Student: The target is a pseudouridine synthase RsuA/RluA-like domain-containing protein from unclassified Chlamydiota, possibly just one domain of it: MKQLDKENLYNILFIDNHLLVVNKSADFLTQGEEGTINLQDILKNDLKKKFQKKSVFLHALYRLDKPVSGILVFLRSQKALSRMNEDMRNKKINKKYLAVCENIFLEKEKVLENFLIHGSFKAKIVQKESANAKKAILKYKVLKEKNNLSLIEIDLITGRYHQIRAQLSNISHPVLGDKKYGSKKDFKKIALECVEISLIHPTLKEEKVFKIDSTLKF

The starting design is a 69-residue minibinder: MTREERRKEMEKKVAEELEKNGNVITIELLAEIVEFLNDPKVKEFLKKQGYEFKVFKNGAIQSRRVEKQ

Co-folded model of the target and the binder:
Amino acid sequence: MKQLDKENLYNILFIDNHLLVVNKSADFLTQGEEGTINLQDILKNDLKKKFQKKSVFLHALYRLDKPVSGILVFLRSQKALSRMNEDMRNKKINKKYLAVCENIFLEKEKVLENFLIHGSFKAKIVQKESANAKKAILKYKVLKEKNNLSLIEIDLITGRYHQIRAQLSNISHPVLGDKKYGSKKDFKKIALECVEISLIHPTLKEEKVFKIDSTLKF
Amino acid sequence: MTREERRKEMEKKVAEELEKNGNVITIELLAEIVEFLNDPKVKEFLKKQGYEFKVFKNGAIQSRRVEKQ
């Protein structure tokens, strides 16, 4: 029973008939092919056992990259998924991240706007919008600086593949430990975590805010 | 079984499952403990295990990790 080192793989933050909100640890897939170890399948199997069913509805609202930790929202009904996907498209869902980045930022607060291509291995920033190059927008604010590292807060406006990692690297501030995007320093995992999500509950129609205490402190 | 006996059985199961599962309370296990989440003895037990829970009127459950005692 110790095959995966289950300590802190995830913990449930909130559950009701429509939402399942969890805190995902780093180095754990959100979704994957059948037979792979991923959080969505683990949670589905747990639900099947509880309700003694062959299948259950459970779908992630968004993904976190395997090395990224933090808050994930799963929808437990088609109605909830449809409504939350619409809210995501209409920018009514707000996601906030913390990151530790290399180097001291010249501009302490800025909106980054780029066009990203979804590659098979990493995202690529390009100069023009196209069928394969989608607009990517985030806002960051530097919270602390120490030892040539910066702790930043990120409001994620769009959710493109590897967006935060690519956009920060593009301005010479790679996320600490993110070797794929140019970090020169070791870290146990990459220093990027989803720490807050704000949404409107799909049936109760009231604002819900889910927060965690970040593991990224210096 | 009495309620007190069920509570003690539940706490024993939670401790055993947490040891086996790396301090993860699964959905299945949560369903077994929900009956007791408002009991002060159970709240104290779970806090020692690193968990706090809140149960809402509509049956929703909120939880968070806390420092073990």

Where do they meet?

Tutor: Along a target strand and a neighboring helix. The binder's second strand pairs with the target's, I61 with I15 and S63 with L13, while binder A60 and Q62 rest against target F14. From the binder's second helix, I27 touches target I12, D46 and L47, and A31 meets target K50. All structures and binding effects here are computed, and none are measured.

Student: What does I25V do, in the loop before the binder's second helix?

Tutor: The predicted effect is strongly negative. I25 only grazes target I12, yet with valine the binder has no reliable placement. So faint a contact hardly explains this, though the missing carbon may help support the loop.

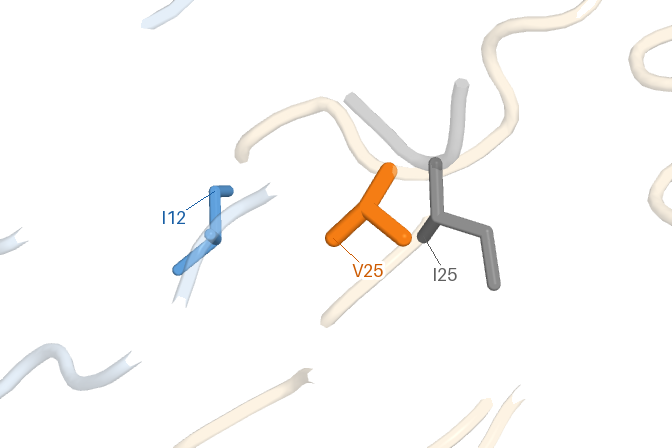
I25V laid onto the earlier pose near target I12, with the old side chain gray, the new one orange and target residues blue. Here and below, any dashes link polar atoms that lie close in one sampled model; some don't hold up in repeat predictions, and the text doesn't count them.

Student: And I27T, in that helix?

Tutor: It scores far below the starting design. Isoleucine lies against target I12, D46 and L47, while the threonine variant finds no dependable pose. A shorter side chain with a hydroxyl probably suits this largely greasy patch poorly.

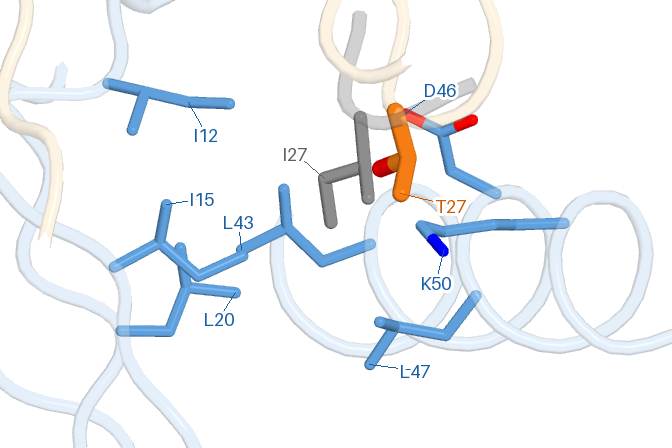
I27T laid onto the earlier pose, with target I12, L43, D46 and L47.

Student: What about S63Y, on the second strand?

Tutor: The modelled interaction gets much weaker. Besides pairing with target L13, serine hydrogen-bonds to the backbone of target I12. With tyrosine the docking becomes uncertain, perhaps because a bulky ring cannot fit where the small hydroxyl does.

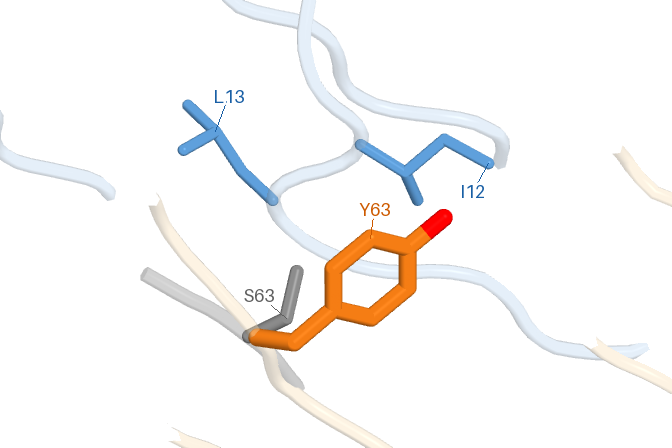
S63Y laid onto the earlier pose, with target I12 and L13.

Student: How does the loop mutation V24Q fare?

Tutor: This candidate is expected to be a much stronger binder and becomes the running best. Valine brushes target N8 and Y10. Glutamine adds only a light touch on target N11, but binder I27 now also reaches target L43. A flexible polar side chain may suit these polar neighbors and let the helix settle.

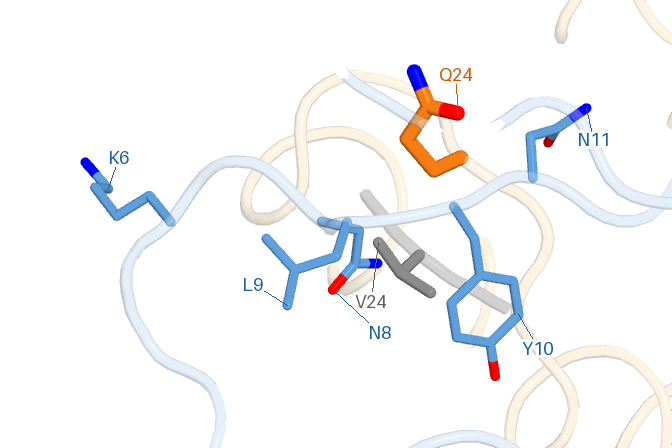
V24Q beside target N8, Y10 and N11.

Student: With Q24 in place, what does I27V do?

Tutor: It is computed to be very unfavorable. Valine keeps the backbone hydrogen bond to target Y10 and the contacts with target I12, D46, L47 and K50, but no longer packs against Y10 or L43. Isoleucine's extra reach seems to matter in this design.

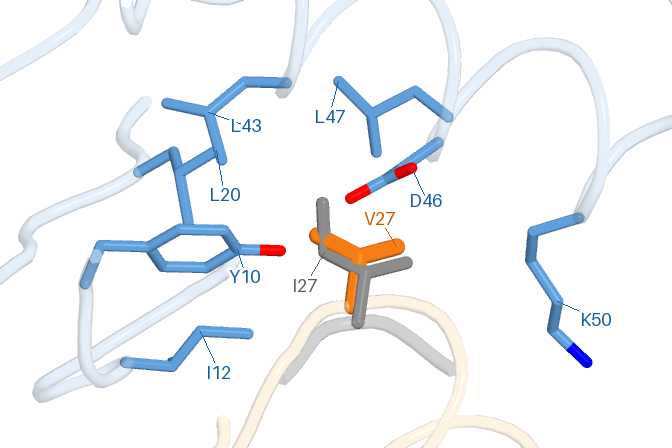
I27V among target Y10, I12, L43, D46, L47 and K50.

Student: And A60G, on the second strand?

Tutor: The predicted effect is positive, so G60 joins Q24 in the running best. Alanine rests on target F14 and D16, whereas glycine only skims F14, I15 and D16. In exchange, binder F56 settles against F14 and binder N58 hydrogen-bonds to D16. Removing the methyl group plausibly gives these neighbors room to approach.

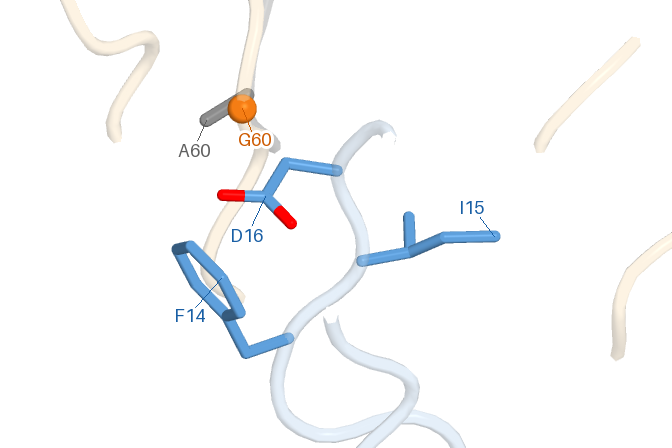
A60G next to target F14, I15 and D16.

Student: What happens with N23F, in the loop after the first helix?

Tutor: That candidate scores far below the running best. Asparagine lightly touches target N11, while phenylalanine grazes target I12 and L13 in a shifted pose. Binder N21 leaves target E7, and target Y10 loses both its contact with binder T26 and its hydrogen bond to the backbone of binder I27. The ring apparently gains too little to make up for that.

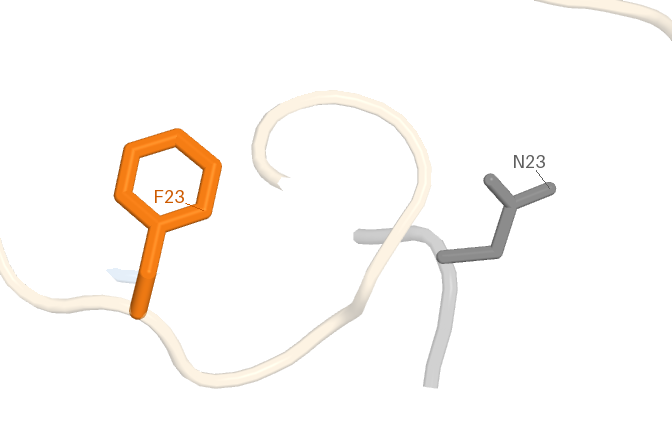
N23F with the old binder laid onto the new pose and no target residue close enough to be drawn.

Student: How about F36P, in the second helix?

Tutor: A much weaker binder is expected, although neither residue has a lasting contact with the target. Binder Q24 gains a hydrogen bond to target Y10's backbone and binder Q62 reaches target F210, but N21 loses target E7, T26 loses Y10, and I27's backbone bond to Y10 breaks. Proline lacks the amide hydrogen a helix needs, so it probably distorts the binder itself.

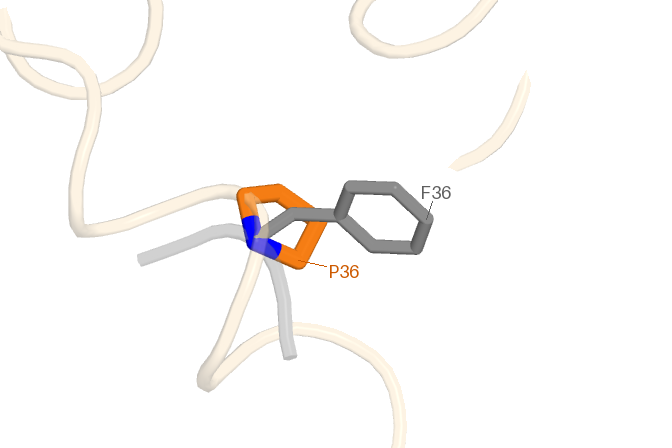
F36P, with no target residue close enough to be drawn.

Student: What does G22T do, just after the first helix?

Tutor: The modelled interaction gets far weaker. Glycine skims target N8, and threonine skims E7 too. Binder Q24 now packs against N8 and hydrogen-bonds to its backbone, but binder I27 loses target L43. Glycine permits backbone angles that other residues resist, so replacing it may reshape the loop.

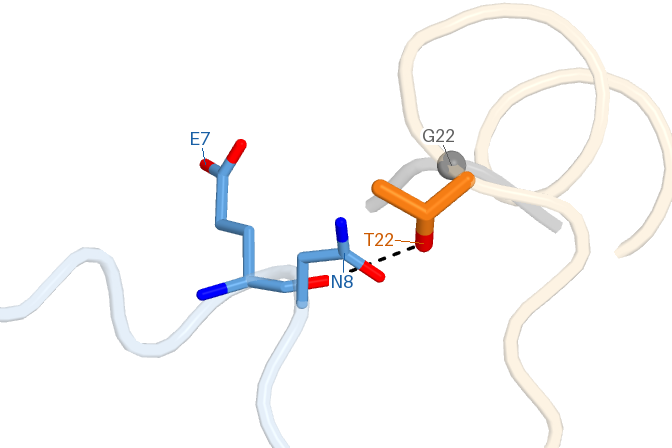
G22T near target E7 and N8.

Student: What does I27V do now that G60 is present as well?

Tutor: The predicted effect is about neutral, and the running best keeps isoleucine. As before, valine gives up packing against target Y10 and L43 and retains the rest, so these contacts don't explain the different outcome. The rearrangement around G60 might cushion the loss, but that is only an inference.

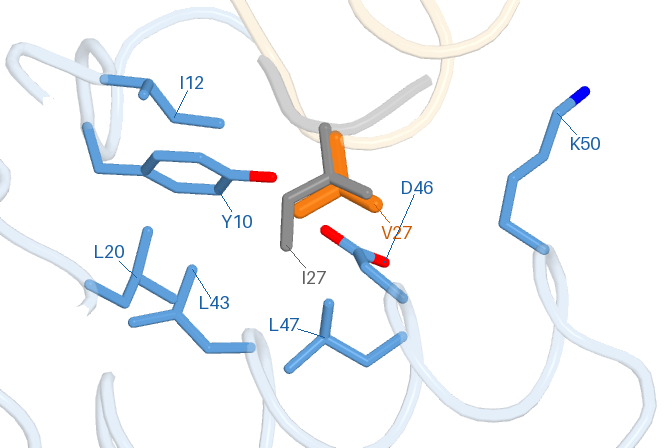
I27V with target Y10, I12, L43, D46, L47 and K50.

Student: And I25T, back in the loop?

Tutor: It is computed to be highly unfavorable. In the running best, I25's backbone hydrogen-bonds to target N11 and to the backbone of target I12. The threonine variant has no trustworthy pose. Since valine also scores poorly in the starting design, the full isoleucine side chain may be what holds this backbone in position.

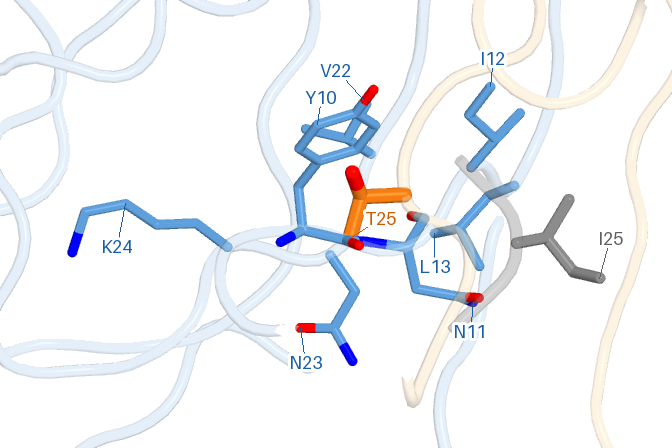
I25T laid onto the earlier pose, with target Y10, N11, I12 and L13.

Student: What is the result for N23V?

Tutor: It scores well below the running best, by a large margin. The faint contact between asparagine and target N11 gives way to a complex that cannot be placed reliably. Both replacements here are hydrophobic, and the loop may depend on asparagine's polarity or its ease in forming turns.

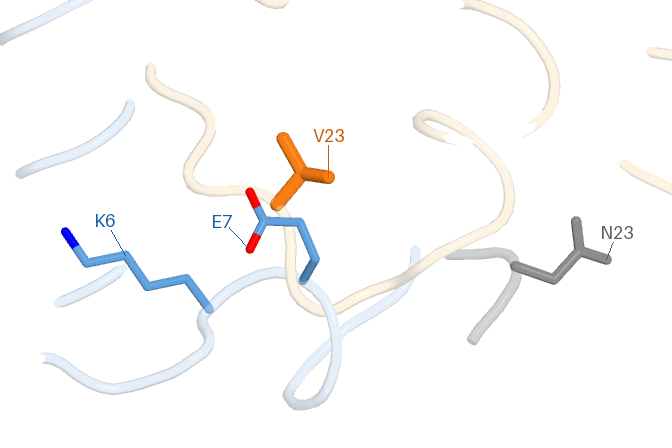
N23V laid onto the earlier pose, near target K6 and E7.

Student: How does I61M fare, on the second strand?

Tutor: The predicted effect is negative. Either residue pairs its backbone with target I15, and binder Q62 even gains target F210, so the contacts leave the drop unexplained. Isoleucine's branched side chain favors strands and may keep this one steadier.

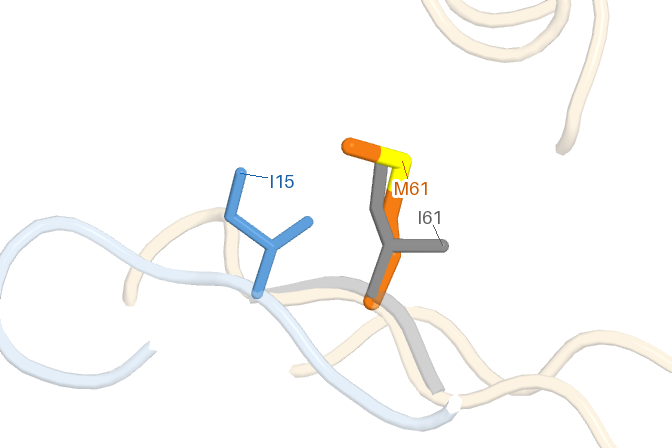
I61M beside target I15.

Student: What about G22K?

Tutor: This candidate is expected to be a weaker binder. Lysine, like glycine, only brushes target N8. Binder Q24 packs against N8 and binder I27 loses target L43, as with threonine. Two very different side chains causing the same trade suggests that the loop prefers glycine.

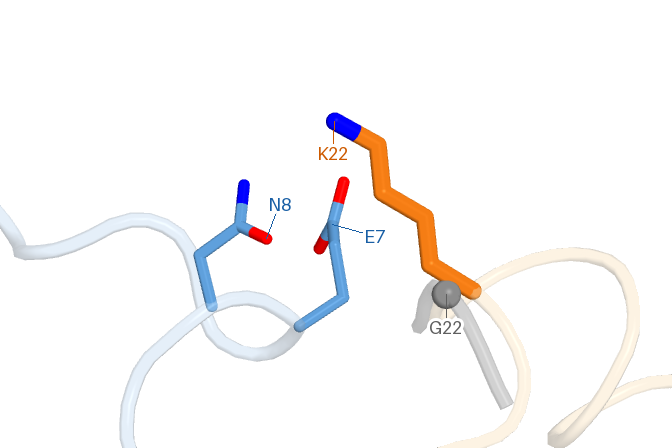
G22K near target E7 and N8.

Student: And N58H, in the loop between the binder's strands?

Tutor: The modelled interaction gets much weaker. Asparagine hydrogen-bonds to target D16, while histidine lies against target L204 instead, and binder N21 loses target E7. The new contact seems a poor substitute for an amide donating a hydrogen bond to a carboxylate.

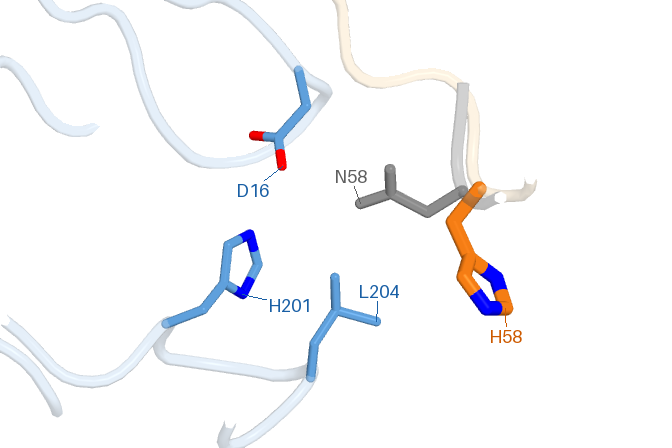
N58H with target D16, H201 and L204.

Student: What does Q24I do?

Tutor: Its predicted effect is strongly negative. Glutamine lightly touches target E7, N8, Y10 and N11. Isoleucine presses more closely on N8 and N11, but binder I27 loses target L43, a contact also absent with the original valine. Branched hydrophobic residues appear ill suited to this polar spot, however closely they pack.

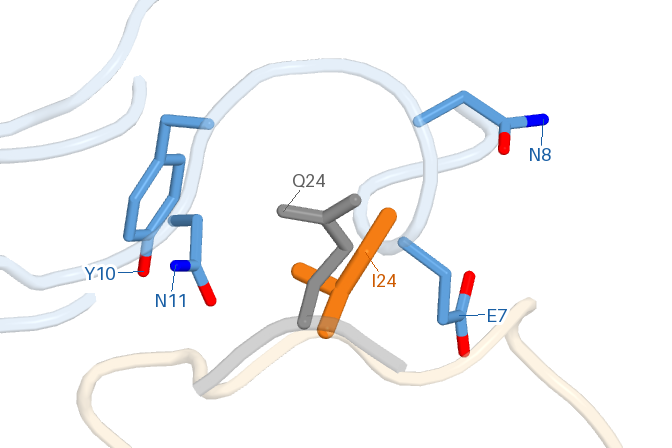
Q24I beside target E7, N8, Y10 and N11.

Student: How about I27R?

Tutor: It is computed to be very unfavorable. Isoleucine nestles among target Y10, I12, L43, D46, L47 and K50, whereas arginine leaves the binder without a credible pose. Although D46 offers an opposite charge, the hollow is largely hydrophobic and bordered by K50, so a long cationic side chain probably fits badly.

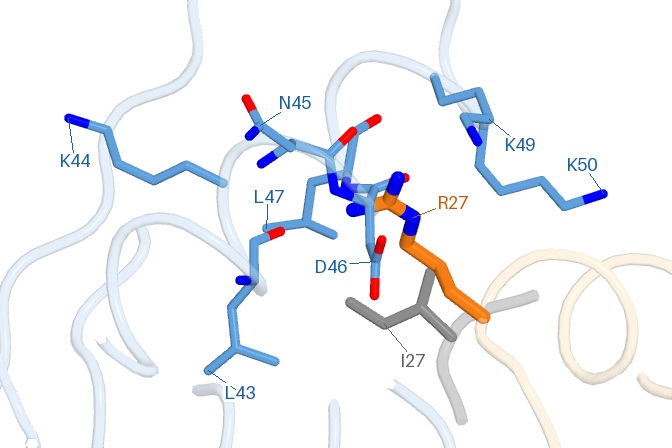
I27R laid onto the earlier pose, with target L43, D46, L47 and K50.

Student: And Q62L, on the second strand?

Tutor: It scores about level with the running best and is not carried forward. Leucine keeps glutamine's contact with target F14 and adds target F210, while binder S63 now packs against target L13. These aromatic rings seem to tolerate a greasier partner without any clear predicted gain.

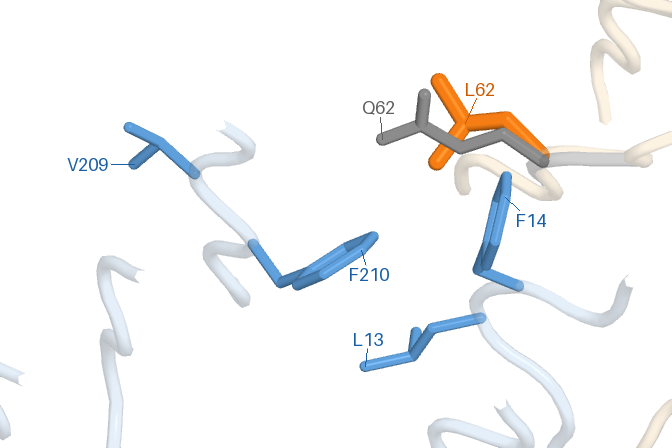
Q62L with target L13, F14, V209 and F210.

Student: Which design is best overall?

Tutor: The one carrying V24Q and A60G. It scores far above the starting design, and its interface is modelled with confidence: MTREERRKEMEKKVAEELEKNGNQITIELLAEIVEFLNDPKVKEFLKKQGYEFKVFKNGGIQSRRVEKQ

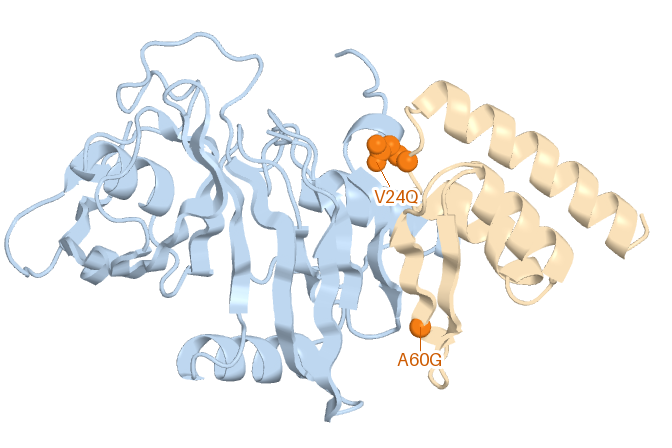
The whole final complex, with the target pale blue, the binder pale orange and the side chains that differ from the start as orange spheres.

Student: What does this target want from a binder?

Tutor: The predictions favor backbone hydrogen bonds along the target strand, with binder I27 meeting Y10, I25 meeting N11 and I12, S63 meeting L13, and I61 meeting I15. They also favor a branched hydrophobic residue at binder position 27, facing target I12, L43 and L47. Isoleucine is the safest choice, as valine keeps up only once G60 is present.

In the loop before it, they prefer glycine at 22, asparagine at 23, polar glutamine at 24 and isoleucine at 25. Around the second strand, they prefer asparagine at 58 for target D16, glycine at 60 so that binder F56 can reach target F14, isoleucine at 61 and a small serine at 63. Position 62 accepts glutamine or leucine.

They argue against polar or charged residues at 27, hydrophobic ones at 23 or 24, a bulky ring at 63 and proline within the second helix. An added contact is no reason by itself to expect stronger binding, especially when binder I27 loses target L43 or its backbone bond to target Y10 in exchange.